# Fitting a minibinder to a DUF600 protein

A methionine sits in a loop beside the strands and helix that form this binding site. It belongs to the target, a DUF600 family protein from Gammaproteobacteria.

Target sequence: MKEQEIYQRIGELLWSIMPEEAVRIDFLGDIYPEHYSGGAQWVLANGEDCYFPMGGRPYEIEREIIDLMHKLKEISSQEWTQYIFSLTNDMAFNIKFAYVPEDDSWGSLYMKGISDLTWEEADKYNIPREIWEERVKAKAEKQDS

Starting 63-residue minibinder: GLTFEEIVKLLAKKLGISEEELLKESKGVLLVPIEDISDVDSKVRNFLYEKKGEKYLRIIEPK

All structures and outcomes here are computed, not measured, with each variant ranked by how a prediction model scores its interface. Substitutions are always in the binder, and each variant is made from and compared with the parent, the best design so far.

## The paired strand

The binder's second strand pairs with a target strand. There, binder Glu50 makes backbone and side-chain hydrogen bonds with target Tyr36 and a salt bridge with target Arg63. What does E50W do? It is predicted to be strongly deleterious, leaving no reliable binding pose. Tryptophan cannot form the salt bridge and may also be too bulky.

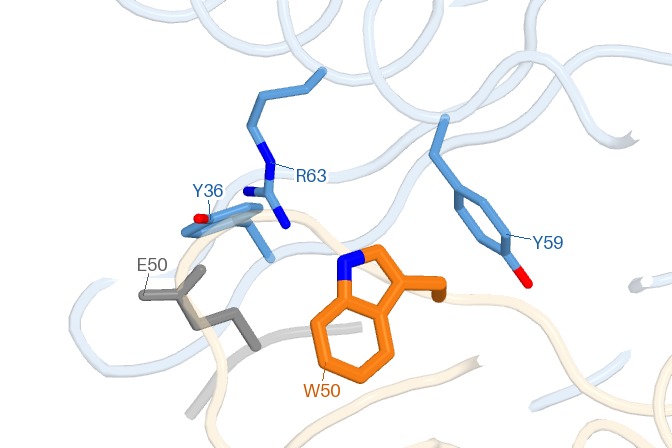
E50W, laid onto the parent's pose near target Tyr36, Tyr59 and Arg63, with the old side chain gray, the new one orange and target residues blue. These views use one predicted model apiece and draw its polar contacts as dashes; the text counts only contacts that most of the models share.

On the same strand, binder Asn46 hydrogen-bonds to target Arg57 and the backbone of Phe52. How does N46L fare? It ranks worse. Leucine keeps a backbone bond to Arg57 and meets target Met54, apparently too little compensation for the lost side-chain bonds.

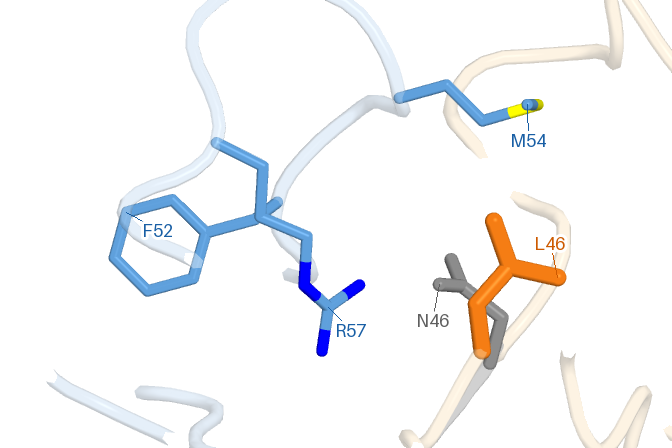
N46L beside target Phe52, Met54 and Arg57.

Binder loop residues Lys27 and Arg45 touch target Trp106 and Tyr51 respectively, while strand residue Leu48 lies against target Tyr59 and Ile66. What if they change together with Glu50, in K27V/R45L/L48H/E50L? The variant is far inferior by the score and cannot be placed reliably. Losing both a hydrophobic contact and the salt bridge is a plausible cause, though no substitution is isolated.

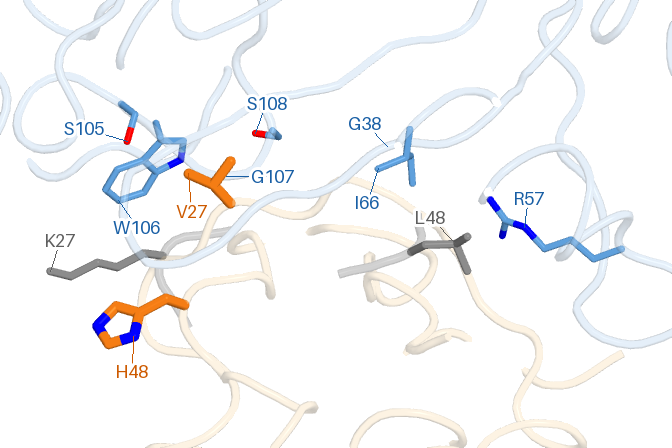
L48H and K27V on the parent's pose, near target Gly38, Ile66 and Trp106.

## The loop before the strand

Binder Asp39 grazes target Met54 and Gly55, and binder Val44 grazes target Tyr51. Does D39I/V44Y matter? It is predicted to be neutral, so the parent stays. Isoleucine finds no lasting partner and tyrosine only brushes Met54, suggesting that both are peripheral.

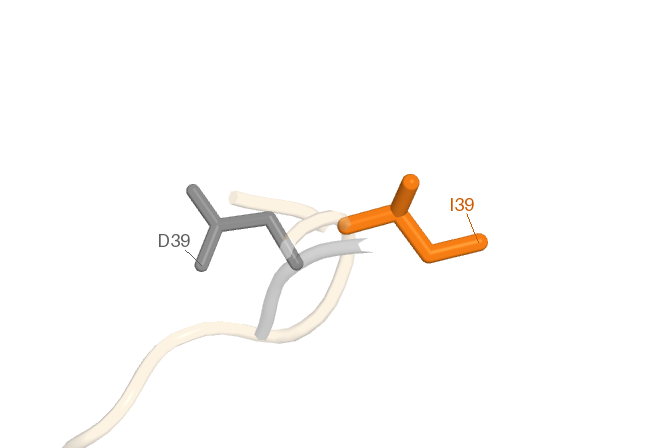
D39I, with the parent laid onto the new pose and no target residue close enough to draw.

Besides touching Tyr51, binder Arg45 hydrogen-bonds to target Gln41. What follows from R45V? The variant ranks worse. Valine retains the Tyr51 contact but seems to offer nothing in exchange for the hydrogen bond.

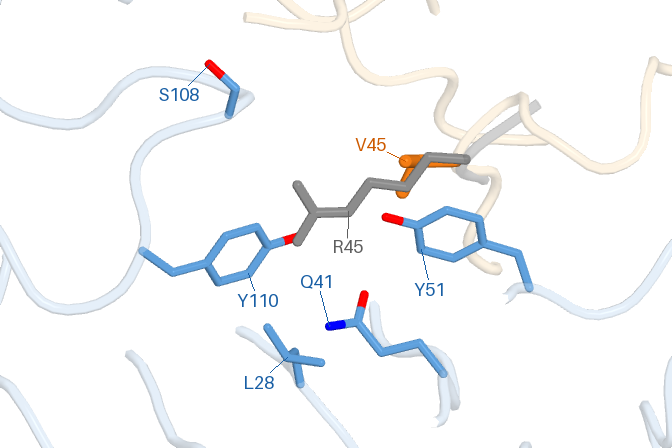
R45V near target Gln41 and Tyr51.

Binder Ile34 only skims target Met54. What about changing it along with Arg45, in I34F/R45P? This is predicted to be beneficial and becomes the parent. Phenylalanine rests against target Tyr59, and proline against Tyr51. The added aromatic contact or a stiffer loop may outweigh the missing Gln41 bond, but their contributions cannot be separated.

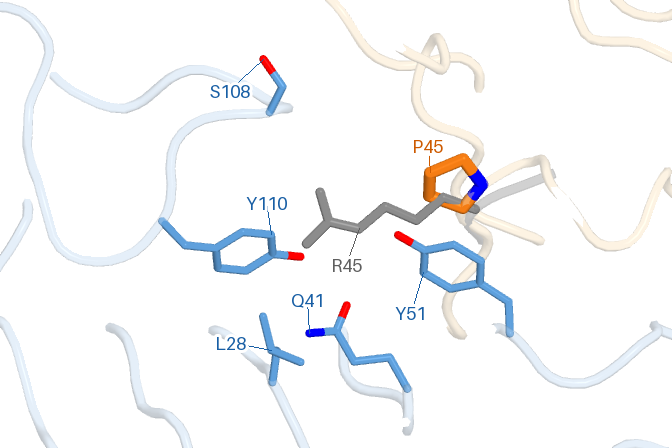
R45P near target Gln41, Tyr51 and Tyr110.

## The strand and its neighbours

Binder Ile37 touches target Met54, Pro45 touches target Tyr51, Leu48 nestles against the target helix, and Lys51 meets target His35. How does I37Y/P45V/L48V/K51Y compare? It ranks far worse, with no dependable pose. A valine at 48 may fall short of the helix, although any of the substitutions could contribute.

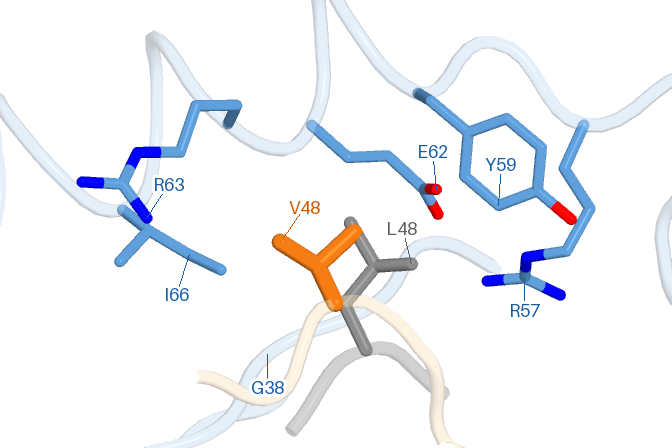
L48V near target Gly38, Tyr59, Glu62 and Ile66.

Binder Phe47 covers target Gly38 and Gly39 and touches Tyr51. What is the effect of F47E? It is predicted to be deleterious. Glutamate contacts target Ser37 and approaches target Asp30, another negative charge. Glycines leave a flat surface suited to a ring, so lost coverage and repulsion probably both count.

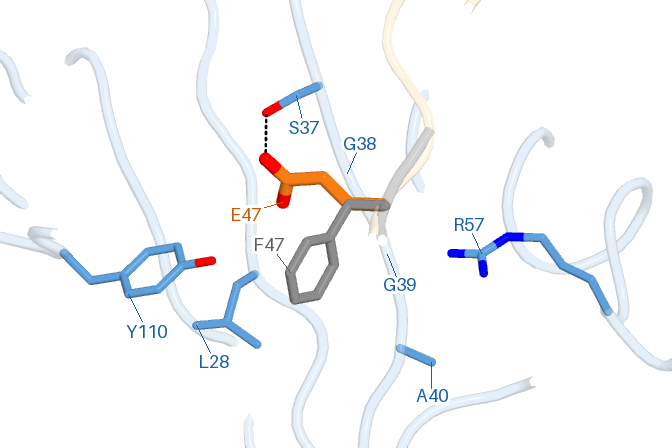
F47E near target Ser37, Gly38 and Gly39.

Binder Asn46 still bonds to target Arg57, and Glu50 to target Tyr36 and Arg63. What happens when N46G/E50D shortens both? The variant is inferior by the score. Glycine holds Arg57 through its backbone, while aspartate keeps Tyr36 but loses the salt bridge. Insufficient reach may be responsible, as may glycine's flexibility.

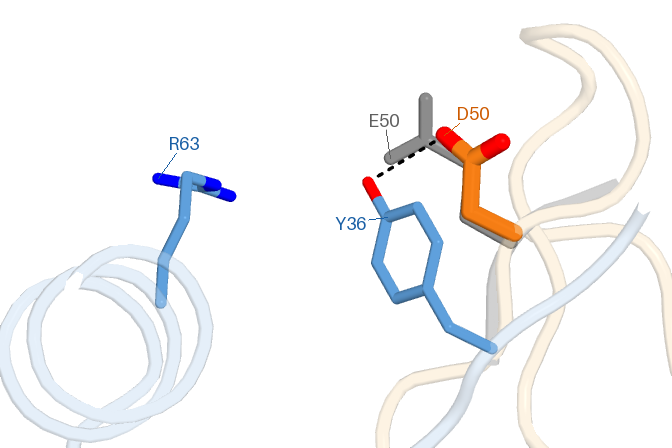
E50D beside target Tyr36 and Arg63.

Binder Lys27 contacts target Trp106 and Gly107, Ser38 brushes target Met54, Tyr49 meets target His35 and Ser37, and third-strand Arg58 bonds to target Gly107 and Tyr110. Where does K27G/S38K/Y49L/R58F land? It ranks far worse, and its placement is uncertain. Removing arginine's hydrogen bonds is one possible cause among several.

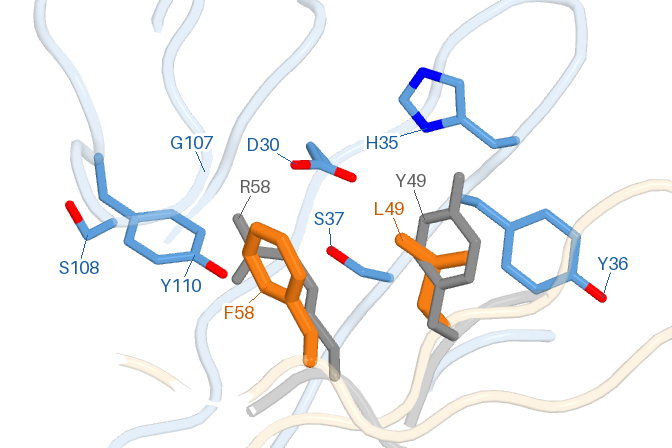
R58F and Y49L near target Asp30, His35, Ser37 and Tyr110.

Binder Glu50 pairs its charge with target Arg63. What does E50Q, similar in size but uncharged, do? It is predicted to be strongly deleterious. Glutamine preserves the Tyr36 contacts but lacks the salt bridge. Although other contacts shift too, this points to charge as a key contribution.

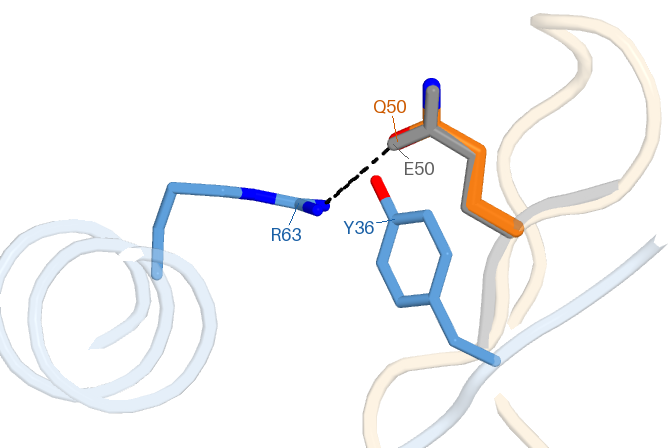
E50Q beside target Tyr36 and Arg63.

## The flanking loops and third strand

With binder Pro45 against target Tyr51 and Arg58 bonded to target Gly107 and Tyr110, how does P45T/R58Y perform? It is inferior by the score. Threonine adds a hydrogen bond to Tyr51, while tyrosine leans on target Ser37 without reproducing arginine's bonds. That loss, or a looser loop, may explain the result.

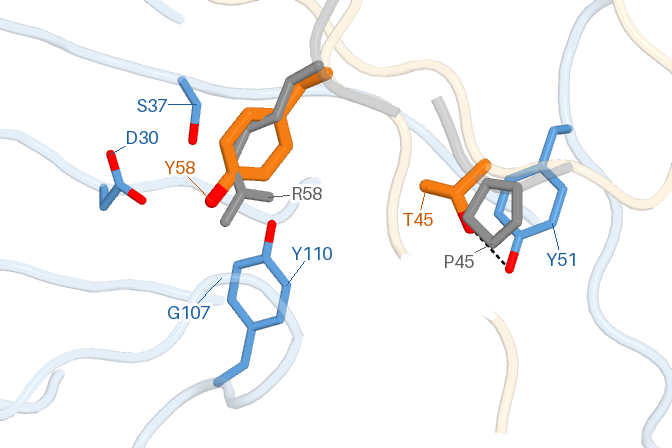
R58Y and P45T near target Ser37, Tyr51, Gly107 and Tyr110.

Binder loop residue Ser38 makes only glancing contact with target Met54. Does S38M change anything? It ranks worse. The new methionine has no stable partner, and binder Asp39 loses a hydrogen bond to the Met54 backbone. Other bonds appear, however, so the contacts give no clear explanation.

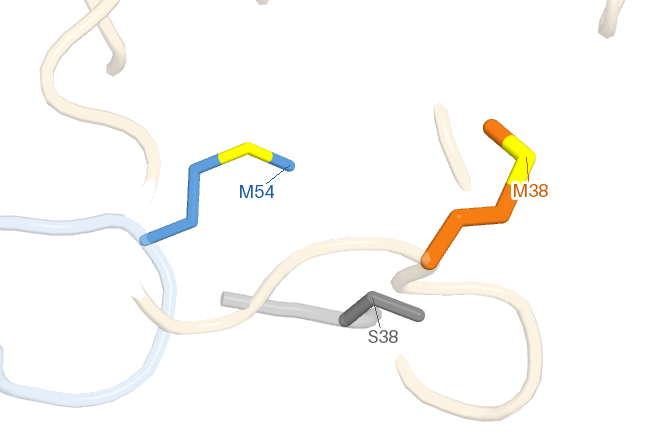
S38M near target Met54.

Binder Lys27 lies along target Trp106 and shares a backbone hydrogen bond with Gly107. What does K27G do alone? It is superior by the score and is carried forward. Glycine hardly contacts the target, but binder Val29 now reaches target Ser108, perhaps because the loop settles more freely. K27G alone is therefore unlikely to explain the earlier result for K27G/S38K/Y49L/R58F.

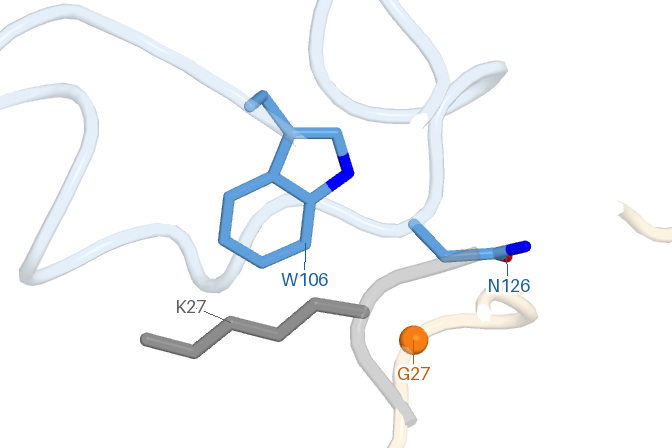
K27G near target Trp106 and Asn126, with the parent laid onto the new pose.

## Around the target's methionine

Binder Val40 skims target Pro53 and Met54, and third-strand Leu57 rests on Met54. What comes of the conservative pair V40L/L57I? It is predicted to be deleterious. Both remain near Met54, but binder Phe34 loses its contact there, and binder Asp39 loses its bonds to that loop. Altered side-chain shape may shift the fit.

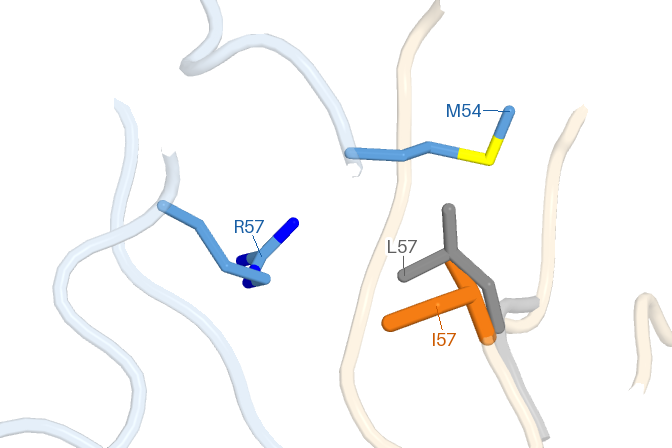
L57I beside target Met54 and Arg57.

Binder Leu11, in the first helix, has no regular target partner. Asn46 bonds to target Phe52 and Arg57, Tyr49 touches target His35 and Ser37, and Glu61 grazes target Asn126. How does L11I/N46A/Y49T/E61Q fare? It ranks better and becomes the parent. Ile11 stays out of contact, Ala46 meets Met54 and bonds to Arg57 through its backbone, Thr49 retains Ser37, and Gln61 hydrogen-bonds to Asn126. Binder Ser38 also gains backbone bonds to target Gly55 and Tyr59. Alanine may permit a closer loop fit than leucine does, but the credit belongs to the whole set.

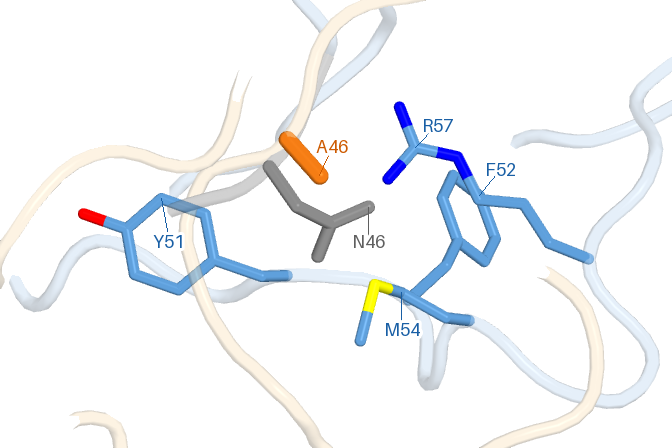
N46A near target Phe52, Met54 and Arg57.

Binder Phe34 touches target Tyr59, Phe47 covers the target's glycines, Leu57 spans target Met54 and Tyr59, and Ile60 meets target Ser108. What about F34E/F47D/L57F/I60E? It is far inferior by the score, and no trustworthy pose emerges. Replacing hydrophobic contacts with acids is probably costly, as with F47E, though the larger ring at 57 could also interfere.

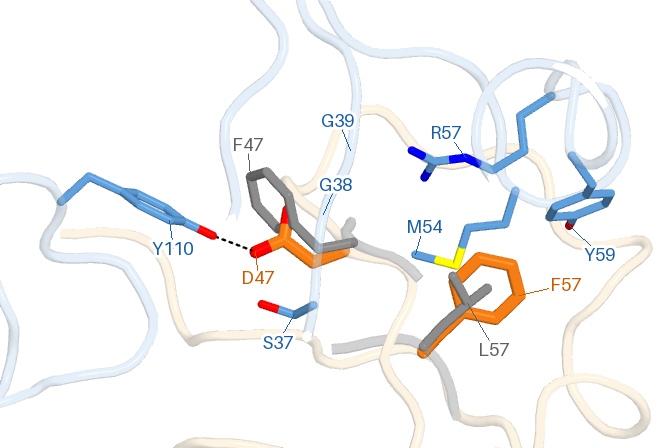
F47D and L57F near target Gly38, Gly39, Met54 and Tyr59.

## The whole interface

The best design carries L11I/K27G/I34F/R45P/N46A/Y49T/E61Q. It ranks far better than the start, with a confidently predicted interface.

Final sequence: GLTFEEIVKLIAKKLGISEEELLKESGGVLLVPFEDISDVDSKVPAFLTEKKGEKYLRIIQPK

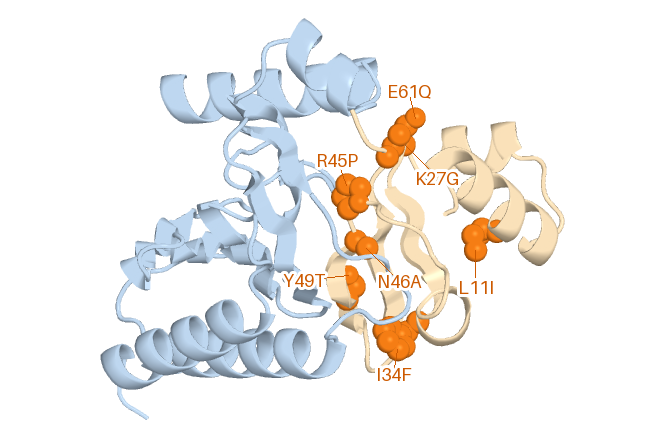
The final complex, with the target pale blue, the binder pale orange and side chains that differ from the start as orange spheres.

The predictions favor a binder strand whose backbone pairs with target Tyr36 and Gly38. Its clearest needs are glutamate at 50, with the charge and length to reach target Arg63, and a hydrophobic ring at 47 over the target's glycines. Binder Leu48 against the helix and Arg58 among target Asp30, Ser37, Gly107 and Tyr110 also look worth keeping, though they change only in combinations.

Around that core, the models favor hydrophobic binder residues at 34, 37 and 57 against target Met54 and Tyr59, and glycine at 27. Binder Pro45, Ala46, Thr49 and Gln61 are supported as parts of their sets. The predictions argue against shortening or neutralizing Glu50, putting acids on hydrophobic contacts, especially near target Asp30, and enlarging loop side chains that have no partner to reach.